# Mutations at the interface of a nanobody and a BYS1 domain protein

The target is a BYS1 domain protein from leotiomyceta.

Target sequence: MRFFLQTLVALATSVSATGIAVILNNSPRPIYVWSVGASIGPRRDIKAGGIYWEEMRRDDMTGGVAIKVTKSADGLYSGAPQQVFAYNLDGATVWYDLSTVFGEPFAGYRLEVVGDHGGTILWPNGTHPGGSQVKTAPSEGNVFFSIDPRA

Starting nanobody (both chains are numbered sequentially, without an antibody scheme): DVQLVESGGGLVQPGGSLRLSCAASGFTVSTYDMGWFRQAPGKEREFIGAILAKNGRTFYAVSEKGRFTISRDNSKNTLYLQMNSLRPEDTAVYYCAAENIDDDEYDNDEYWGQGTLVTVSS

A model of the two together, with the target as the first chain:
């Protein structure tokens, strides 16, 4: 039961409109994560086997949010290759995608984004597979980005 | 010193229930984002679910939805994982973790417990 549904919508808890964006770092190395809207959030250091999460939000200036991931601690500012996991809340729908900037830091990895009751993005070799990488899901569900080394 | 200590693991029959505890020291459980993970022999560590400091909101991996519940008790400074309808594939070492995301200072402290073993078998 999703109790508190109608009452908590007025109070904005588990009934509420948005889910969680999650990054699972199943790689053997740390990754470095920034949540970027109009401003750049603080760096988060995610160890091997670790997880990053944030409540999805609509940025008042940019609309969407780009969660940028690098393999070096200063990577966002040094121009290192970035994996970009982006989402955009549009009412009851979240739009999400994968892209890269300055190279493909996870080439050779299996990259996957799964939205609850939504579409799947799969980069089986960690490189852009061609075509549109934009998918949608209900915005109340979670969107999971997994970084897995290939055997 | 920030410390997390898991307890409550043990042997349980399939279909049974178990509650794991994660006692925290060096911080207040409601001020950090906290979560549960597990690792079965020969497998990679798997995310189970988390509870957010900001609003107490919980979220769970899709595969665990409906069987596991995360809660916290601020008076005991403890995080809980209630596991129901346990199956042999739930056998693993279970870890709790905490992360300070209190402000915009570049404070990326992440803490892990040593784990507690759960064995589900007849």
């Amino acid at each position: 039961m999703r109790f508190f549904l109608q009452t908590l919508v007025a109070l904005a808890t588990s009934v509420s409109a948005t889910g969680i964006a999650v990054i699972l770092n199943n790689s053997p190395r740390p990754i470095y994560v920034w949540s970027v809207g109009a401003s750049i959030g603080p760096r988060r250091d995610i160890k091997a086997g670790g997880i990053y999460w944030e409540e999805m939000r609509r940025d008042d200036m940019t609309g969407g949010v780009a969660i940028k991931v690098t393999k070096s601690a200063d990577g966002l500012y040094s121009g290192a290759p970035q994996q970009v996991f982006a989402y955009n809340l549009d009412g009851a729908t979240v739009w999400y995608d994968l892209s890269t900037v300055f190279g493909e830091p996870f080439a050779g990895y299996r990259l996957e984004v799964v939205g609850d009751h939504g579409g799947t993005i799969l980069w089986p070799n960690g490189t852009h597979p061609g075509g549109s990488q934009v998918k949608t899901a209900p915005s109340e569900g979670n969107v999971f980005f997994s970084i897995d080394p290939r055997a | 010193d920030v410390q997390l200590v898991e307890s409550g693991g043990g042997l349980v029959q399939p279909g049974g229930s178990l509650r794991l505890s994660c006692a925290a020291s060096g911080f207040t459980v409601s001020t950090y984002d906290m979560g549960w993970f597990r690792q079965a022999p020969g497998k990679e560590r798997e995310f189970i679910g988390a509870i957010l400091a900001k609003n107490g909101r919980t979220f769970y991996a899709v595969s665990e939805k409906g069987r596991f519940t995360i809660s916290r008790d601020n008076s005991k400074n403890t995080l809980y994982l209630q596991m129901n309808s346990l199956r042999p594939e739930d056998t693993a070492v279970y870890y709790c973790a905490a992360e300070n995301i209190d402000d915009d200072e570049y404070d990326n402290d992440e803490y892990w417990g040593q784990g507690t073993l759960v064995t589900v078998s007849s």

However plausible, the structures and binding effects described here are computed predictions, not measurements.

## The CDR3 loop and its CDR2 neighbours

The first design carries D103E, which lengthens Asp103, a CDR3 residue that only grazes target Pro42 and Arg44. The predicted grip on the target neither tightens nor loosens. Glu103 brushes Pro42 alone, so the extra reach seems to find no useful partner here, and the starting nanobody remains the working design.

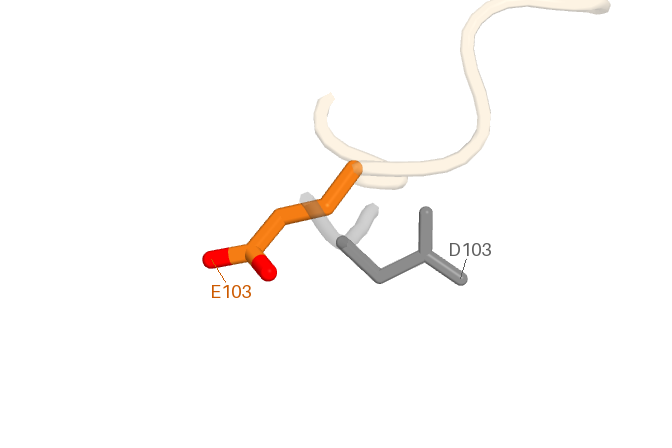
D103E, with the old side chain in gray and the new in orange; target residues, blue elsewhere, are too distant to be drawn. These views use one predicted model apiece and draw its polar contacts as dashes; some don't hold up in repeat predictions, and the text doesn't count them.

N108S shortens Asn108, which rests against target Arg44. According to the prediction, this variant binds about as well as the working design, and it is not kept. The pose shifts and Ser108 merely skims target Lys47. Binder Phe59 gains target Phe144 while binder Leu52 loses target Glu55, and such exchanges may cancel out.

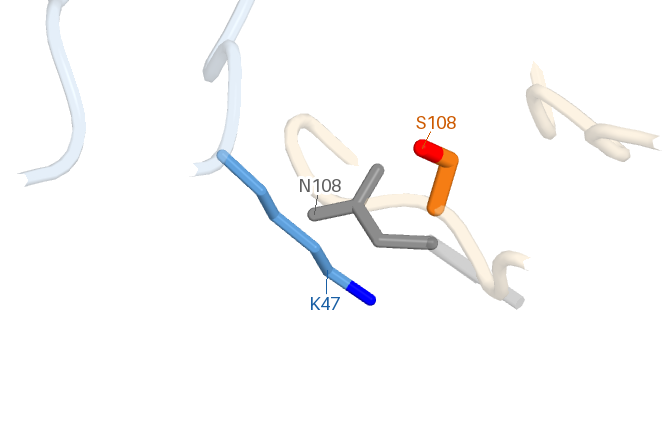
N108S beside target Lys47, with the old binder laid onto the new pose.

L52I/R57E/E105D/Y106P alters two loops. In CDR2, Leu52 lies against target Glu55, while Arg57 forms a salt bridge with that glutamate and a hydrogen bond to the backbone of target Thr18. In CDR3, Glu105 and Tyr106 lightly touch target Pro42 and Arg43, respectively. If these mutations were made, binding would probably be severely compromised, so they are dropped. No reliable pose emerges. Repulsion between Glu57 and target Glu55 is plausible, but cannot be separated from the other changes.

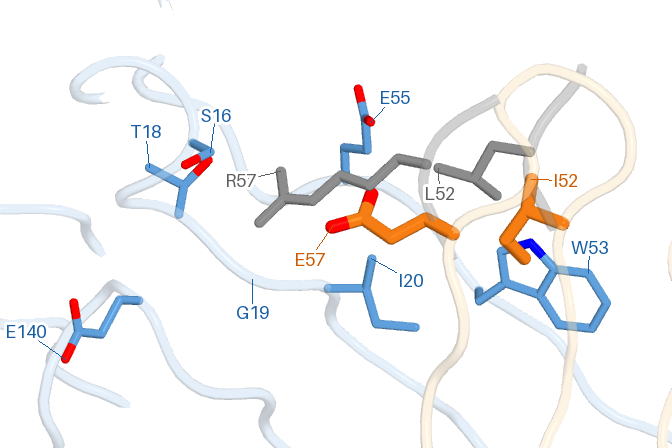
R57E and L52I among target residues including Thr18, Ile20, Trp53 and Glu55.

N108F puts an aromatic ring in place of Asn108, the amide lying against target Arg44. This variant is expected to leave the nanobody better able to bind, and it becomes the working design. In a shifted pose, Phe108 meets target Ile51 and Trp53, and binder Leu52 and Arg57 reach target Ile20, although some framework contacts are lost. Burying the ring against nonpolar side chains probably supplies what neither asparagine nor serine can.

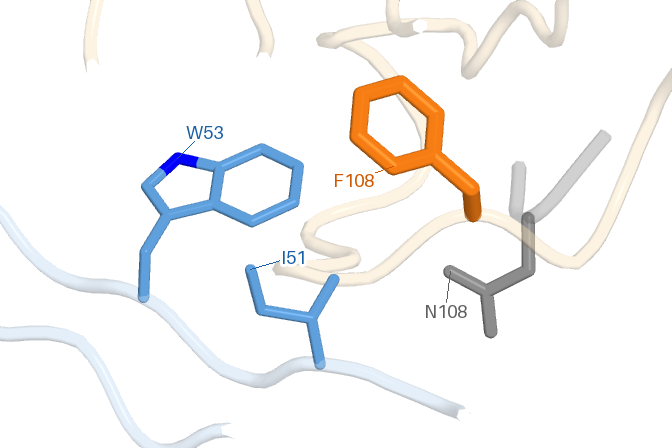
N108F with target Ile51 and Trp53, the old binder superposed on the new pose.

D107T/F108N replaces Asp107, now against target Ile46, and returns Phe108, on target Ile51 and Trp53, to asparagine. The modelled grip loosens, and the pair is set aside. The nanobody shifts, and neither new residue holds a lasting contact. Loss of the ring is the simplest explanation, though D107T is not tested alone.

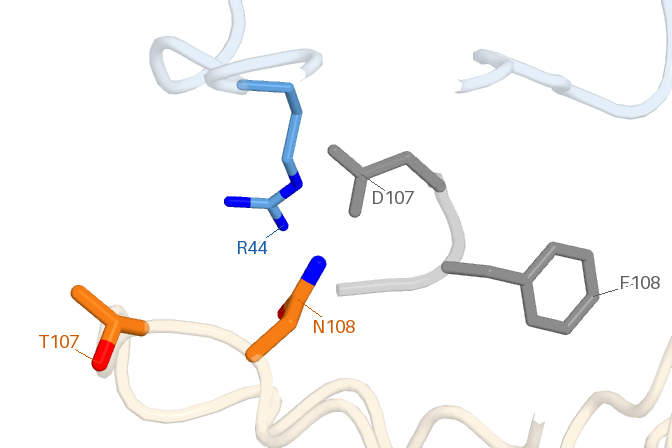
D107T/F108N near target Arg44, with the old binder laid onto the new pose.

N100V changes Asn100, a CDR3 residue without a persistent target contact. The prediction has this variant binding far worse than the working design, which stands. Val100 finds no steady partner either, yet the pose moves: target Arg44 loses binder Asp104 and Tyr106 and pairs with binder Glu99. Direct contacts do not explain the result, and Asn100 may instead support the loop's shape.

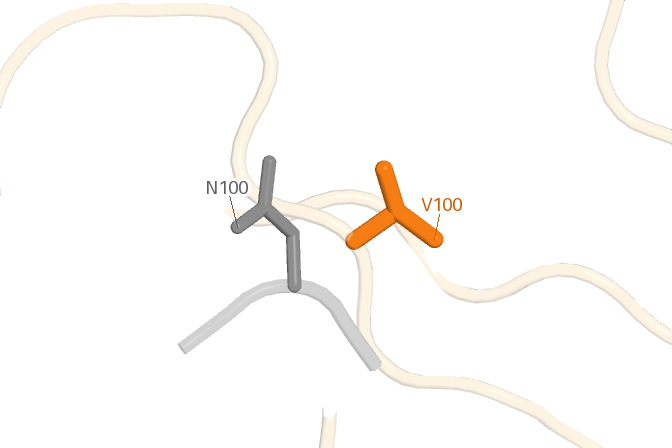
N100V, with the old binder laid onto the new pose and no target residue near enough to draw.

## The nonpolar strand face and its edge at target Arg44

F59V shrinks Phe59 of CDR2, which covers target Val22, Ile51 and Trp53. Were it made, binding would probably suffer greatly, so phenylalanine stays. Val59 touches target Ile20, Val22 and Phe144 but no longer Ile51 or Trp53. Hydrophobicity alone appears insufficient, as this stretch of strands seems to need the breadth of a ring.

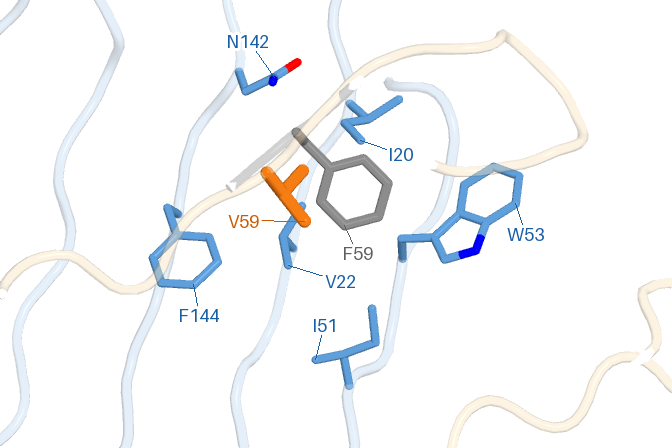
F59V among target Ile20, Val22, Ile51, Trp53, Asn142 and Phe144.

D103E/E105R/D107T/E110F changes four acidic CDR3 residues, of which only Asp107 has a steady contact, with target Ile46. The variant is predicted to leave the nanobody better able to bind, and all four mutations are carried forward. In the new pose, Glu103 forms a salt bridge with target Arg44, taking over from binder Asp104, while Arg105 and Thr107 graze target Asp45. Phe110 settles on target Ile51 and Trp53, and binder Asp33, Phe47 and Ala50 also gain contacts with that tryptophan. Fuller burial of Trp53 is a likely benefit, but no single mutation can take the credit.

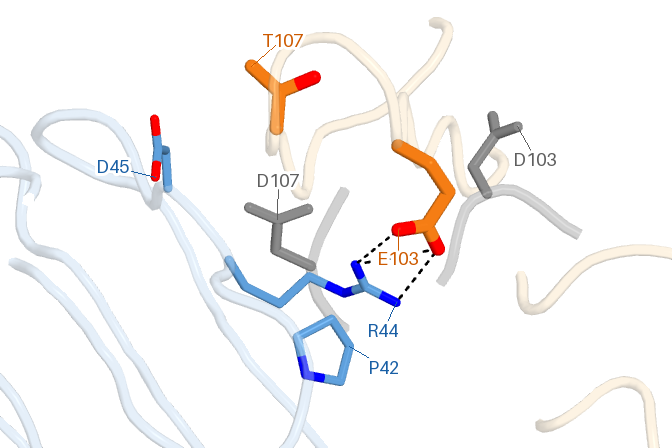
D107T and D103E near target Pro42, Arg44 and Asp45, the old binder superposed on the new pose.

R105H exchanges Arg105, in only glancing contact with target Asp45, for a shorter and mostly neutral histidine. The computed grip loosens sharply, and arginine is retained. His105 has no stable contact, binder Glu103 loses its salt bridge to target Arg44, and binder Tyr106 leaves target Arg43. Arg105 may therefore help to position its neighbours in this acidic loop.

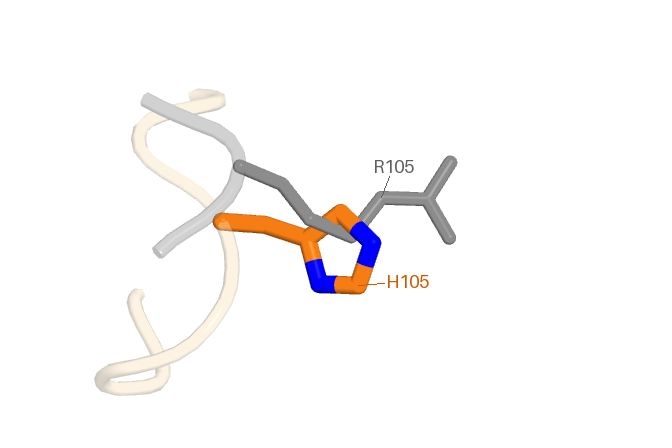
R105H, with no target residue close enough to be drawn.

## CDR2 and the surroundings of target Glu55

R57K keeps the positive charge of Arg57, which at this stage hydrogen-bonds to the backbone of target Thr18. According to the prediction, the variant binds better than the working design, which it replaces. Lys57 preserves that bond and adds a salt bridge to target Glu55. Arginine makes both in the starting design, so lysine may simply fit the present pose more comfortably.

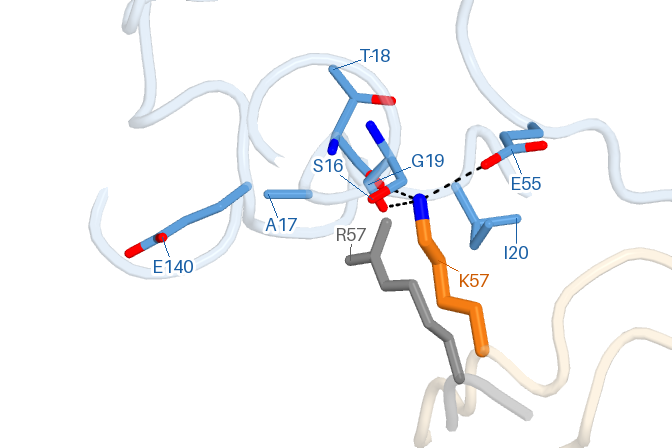
R57K among target residues including Thr18, Ile20, Glu55 and Glu140.

L52I/F59I places isoleucine at two CDR2 sites: Leu52, touching target Ile20 and Glu55, and Phe59, touching target Ile20, Val22 and Trp53. If both mutations were made, binding would probably be badly impaired, and neither is adopted. Ile52 moves to Trp53, while Ile59 keeps the ring's partners and adds target Phe144. As the pose shifts, however, Trp53 loses its hydrogen bond to binder Asp33 and its packing with binder Phe47. Branching near the backbone may disturb the fit at either site.

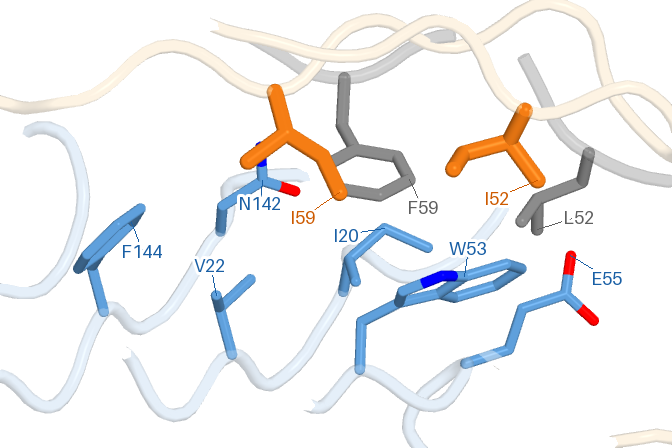
L52I/F59I near target Ile20, Val22, Trp53 and Glu55, with the old binder laid onto the new pose.

T58A/D104E alters Thr58 in CDR2 and Asp104 in CDR3, neither of which now engages the target steadily. The nanobody is expected to be better able to bind, and this becomes the working design. The new residues also lack steady contacts, but binder Ile101 comes to rest on target Arg44. The benefit is presumably indirect, and the contacts do not reveal which mutation provides it.

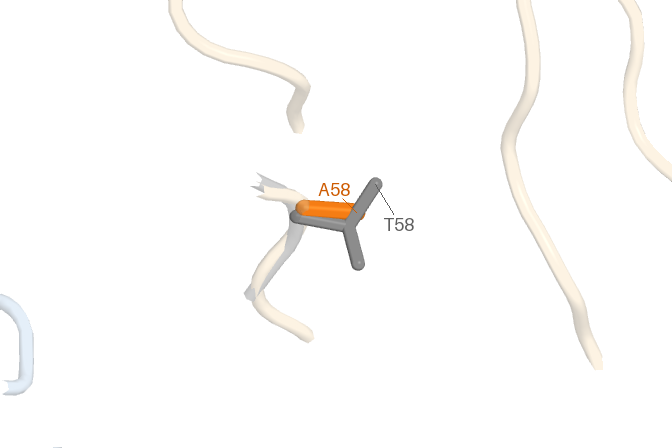
T58A, with no target residue within drawing distance.

## The contacts around target Ile51 and Trp53

K57R/F110W restores arginine in place of Lys57, the partner of target Thr18 and Glu55, and enlarges Phe110, which lies on target Ile51 and Trp53. The predicted grip becomes much looser, so the working design is unchanged. Both new residues keep the same partners, salt bridge included, and the contacts offer little explanation. The earlier advantage of lysine may be lost, and tryptophan may be too bulky.

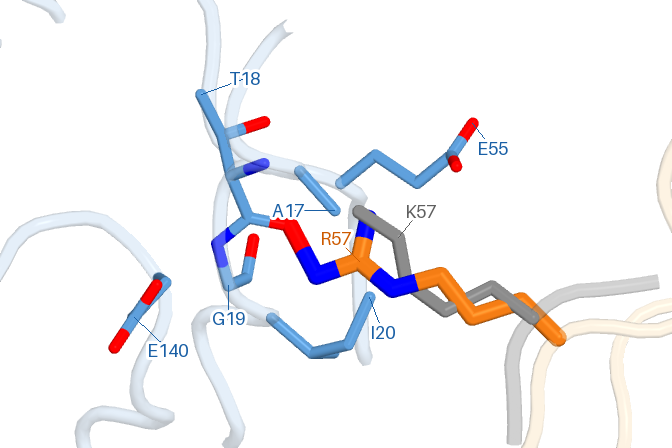
K57R among target residues including Thr18, Ile20, Glu55 and Glu140.

F110Y adds a hydroxyl to Phe110 where it meets target Ile51 and Trp53. By the prediction, this variant binds far worse than the working design and is discarded. Tyr110 hydrogen-bonds to the backbone of Ile51 but gives up the packing. Binder Phe47 also leaves Trp53, and binder Lys57 loses its salt bridge to target Glu55. Satisfying the hydroxyl apparently draws the ring out of its nonpolar seat.

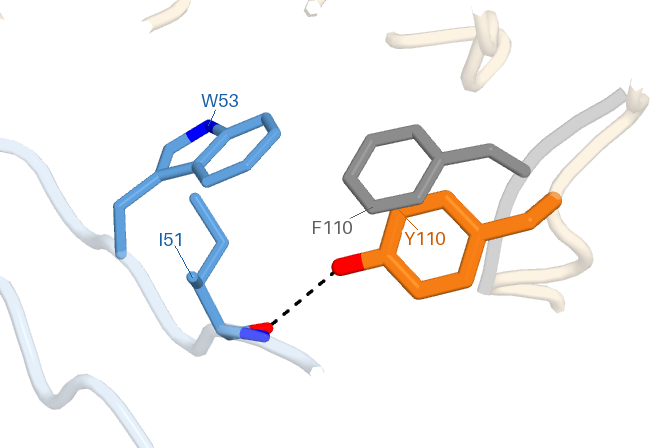
F110Y beside target Ile51 and Trp53.

F59R substitutes arginine for Phe59, the ring over target Ile20, Val22 and Trp53. With this mutation, binding would probably be greatly weakened, and it is not taken up. The complex cannot be modelled with confidence. A likely reason is the cost of burying a charge against nonpolar side chains, added to the loss of the ring.

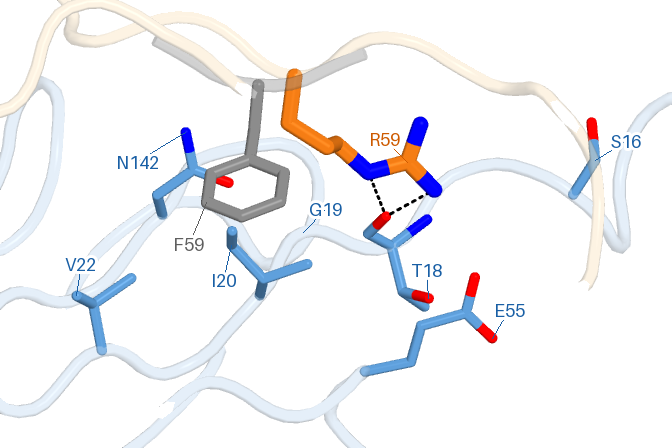
F59R among target residues including Thr18, Ile20, Val22, Glu55 and Asn142.

E103A/F110M replaces Glu103, salt-bridged to target Arg44, and Phe110, seated on target Ile51 and Trp53. The variant is expected to leave the nanobody much less able to bind, and it is rejected. Neither new residue keeps a steady contact. Alanine cannot pair with a charge, and flexible methionine probably substitutes poorly for a flat ring, but their shares of the loss are unknown.

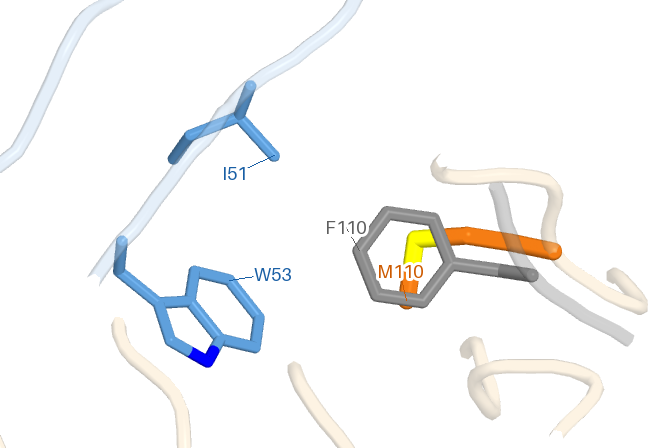
F110M beside target Ile51 and Trp53.

## CDR2 and the CDR3 backbone along target Asp45

F59K/Y106H changes Phe59, on target Ile20, Val22 and Trp53, together with Tyr106, which leans on target Arg43 and shares a backbone hydrogen bond with target Asp45. The modelled grip slackens greatly, and the working design stays. No dependable pose is found. Lysine at 59 probably meets the same difficulty as arginine, leaving the effect of His106 unresolved.

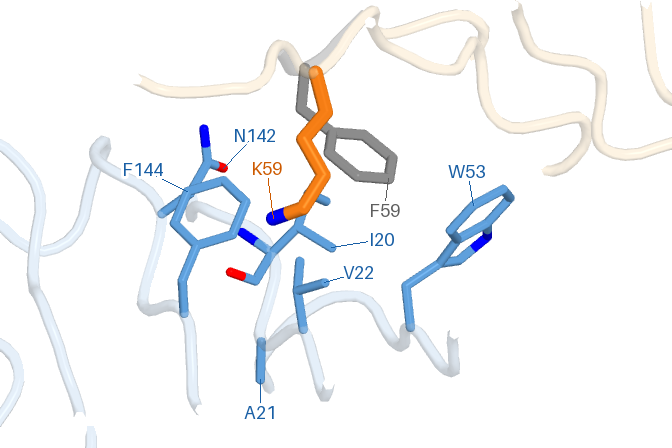
F59K near target Ile20, Val22, Trp53 and Phe144, with the variant laid onto the earlier design's pose.

L52S/I101T/R105D/F108S replaces Leu52, against target Ile20 and Glu55; Ile101, against target Arg44; and Arg105, grazing target Asp45. It also replaces Phe108, which contacts target Arg44, Ile46, Ile51, Tyr52 and Trp53 and pairs its backbone with that of Asp45. According to the prediction, the variant binds far worse than the working design, and it is not kept. It yields no trustworthy pose. Removing three hydrophobic side chains while reversing a charge plausibly undermines both packing and loop shape, although no one mutation can be blamed.

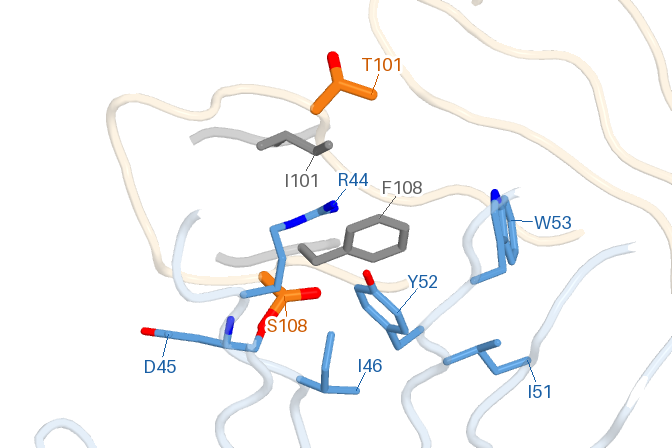
F108S and I101T with target Arg44, Asp45, Ile46, Ile51, Tyr52 and Trp53.

## The interface as a whole

The best design is R57K/T58A/D103E/D104E/E105R/D107T/N108F/E110F, which has a confidently modelled interface and is predicted to bind far better than the starting nanobody.

Its sequence is: DVQLVESGGGLVQPGGSLRLSCAASGFTVSTYDMGWFRQAPGKEREFIGAILAKNGKAFYAVSEKGRFTISRDNSKNTLYLQMNSLRPEDTAVYYCAAENIDEERYTFDFYWGQGTLVTVSS

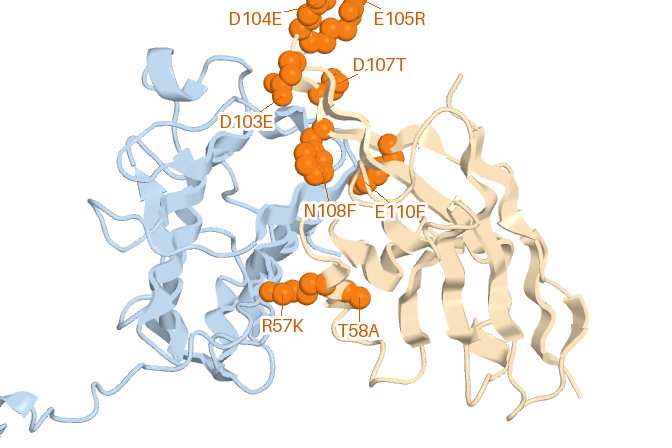
The whole final complex, with the target in pale blue, the binder in pale orange and the side chains that differ from the start as orange spheres.

The predictions favor a binder that covers the target's nonpolar strand face, formed by Ile20, Val22, Ile51 and Trp53, with phenylalanines at binder positions 59, 108 and 110. Binder Phe37, Phe47, Ala50 and Leu52 complete this cover, and binder Asp33 hydrogen-bonds to the tryptophan.

Around that core they favor complementary charges: binder Lys54 and Lys57 at target Glu55, binder Glu103 at target Arg44, and binder Asp109 at target Lys47. CDR3 also lies along the target's strand, with backbone hydrogen bonds from Tyr106 and Phe108 to target Asp45. Binder Asn100, Arg105 and the Ala58/Glu104 pair appear worth keeping despite having little or no direct contact.

The predictions disfavor smaller branched or positively charged residues at binder position 59, small polar residues at 108, and a hydroxyl on the ring at 110. Tryptophan or methionine at 110 and an acid at 57 are also suspect, although each is seen only alongside other mutations.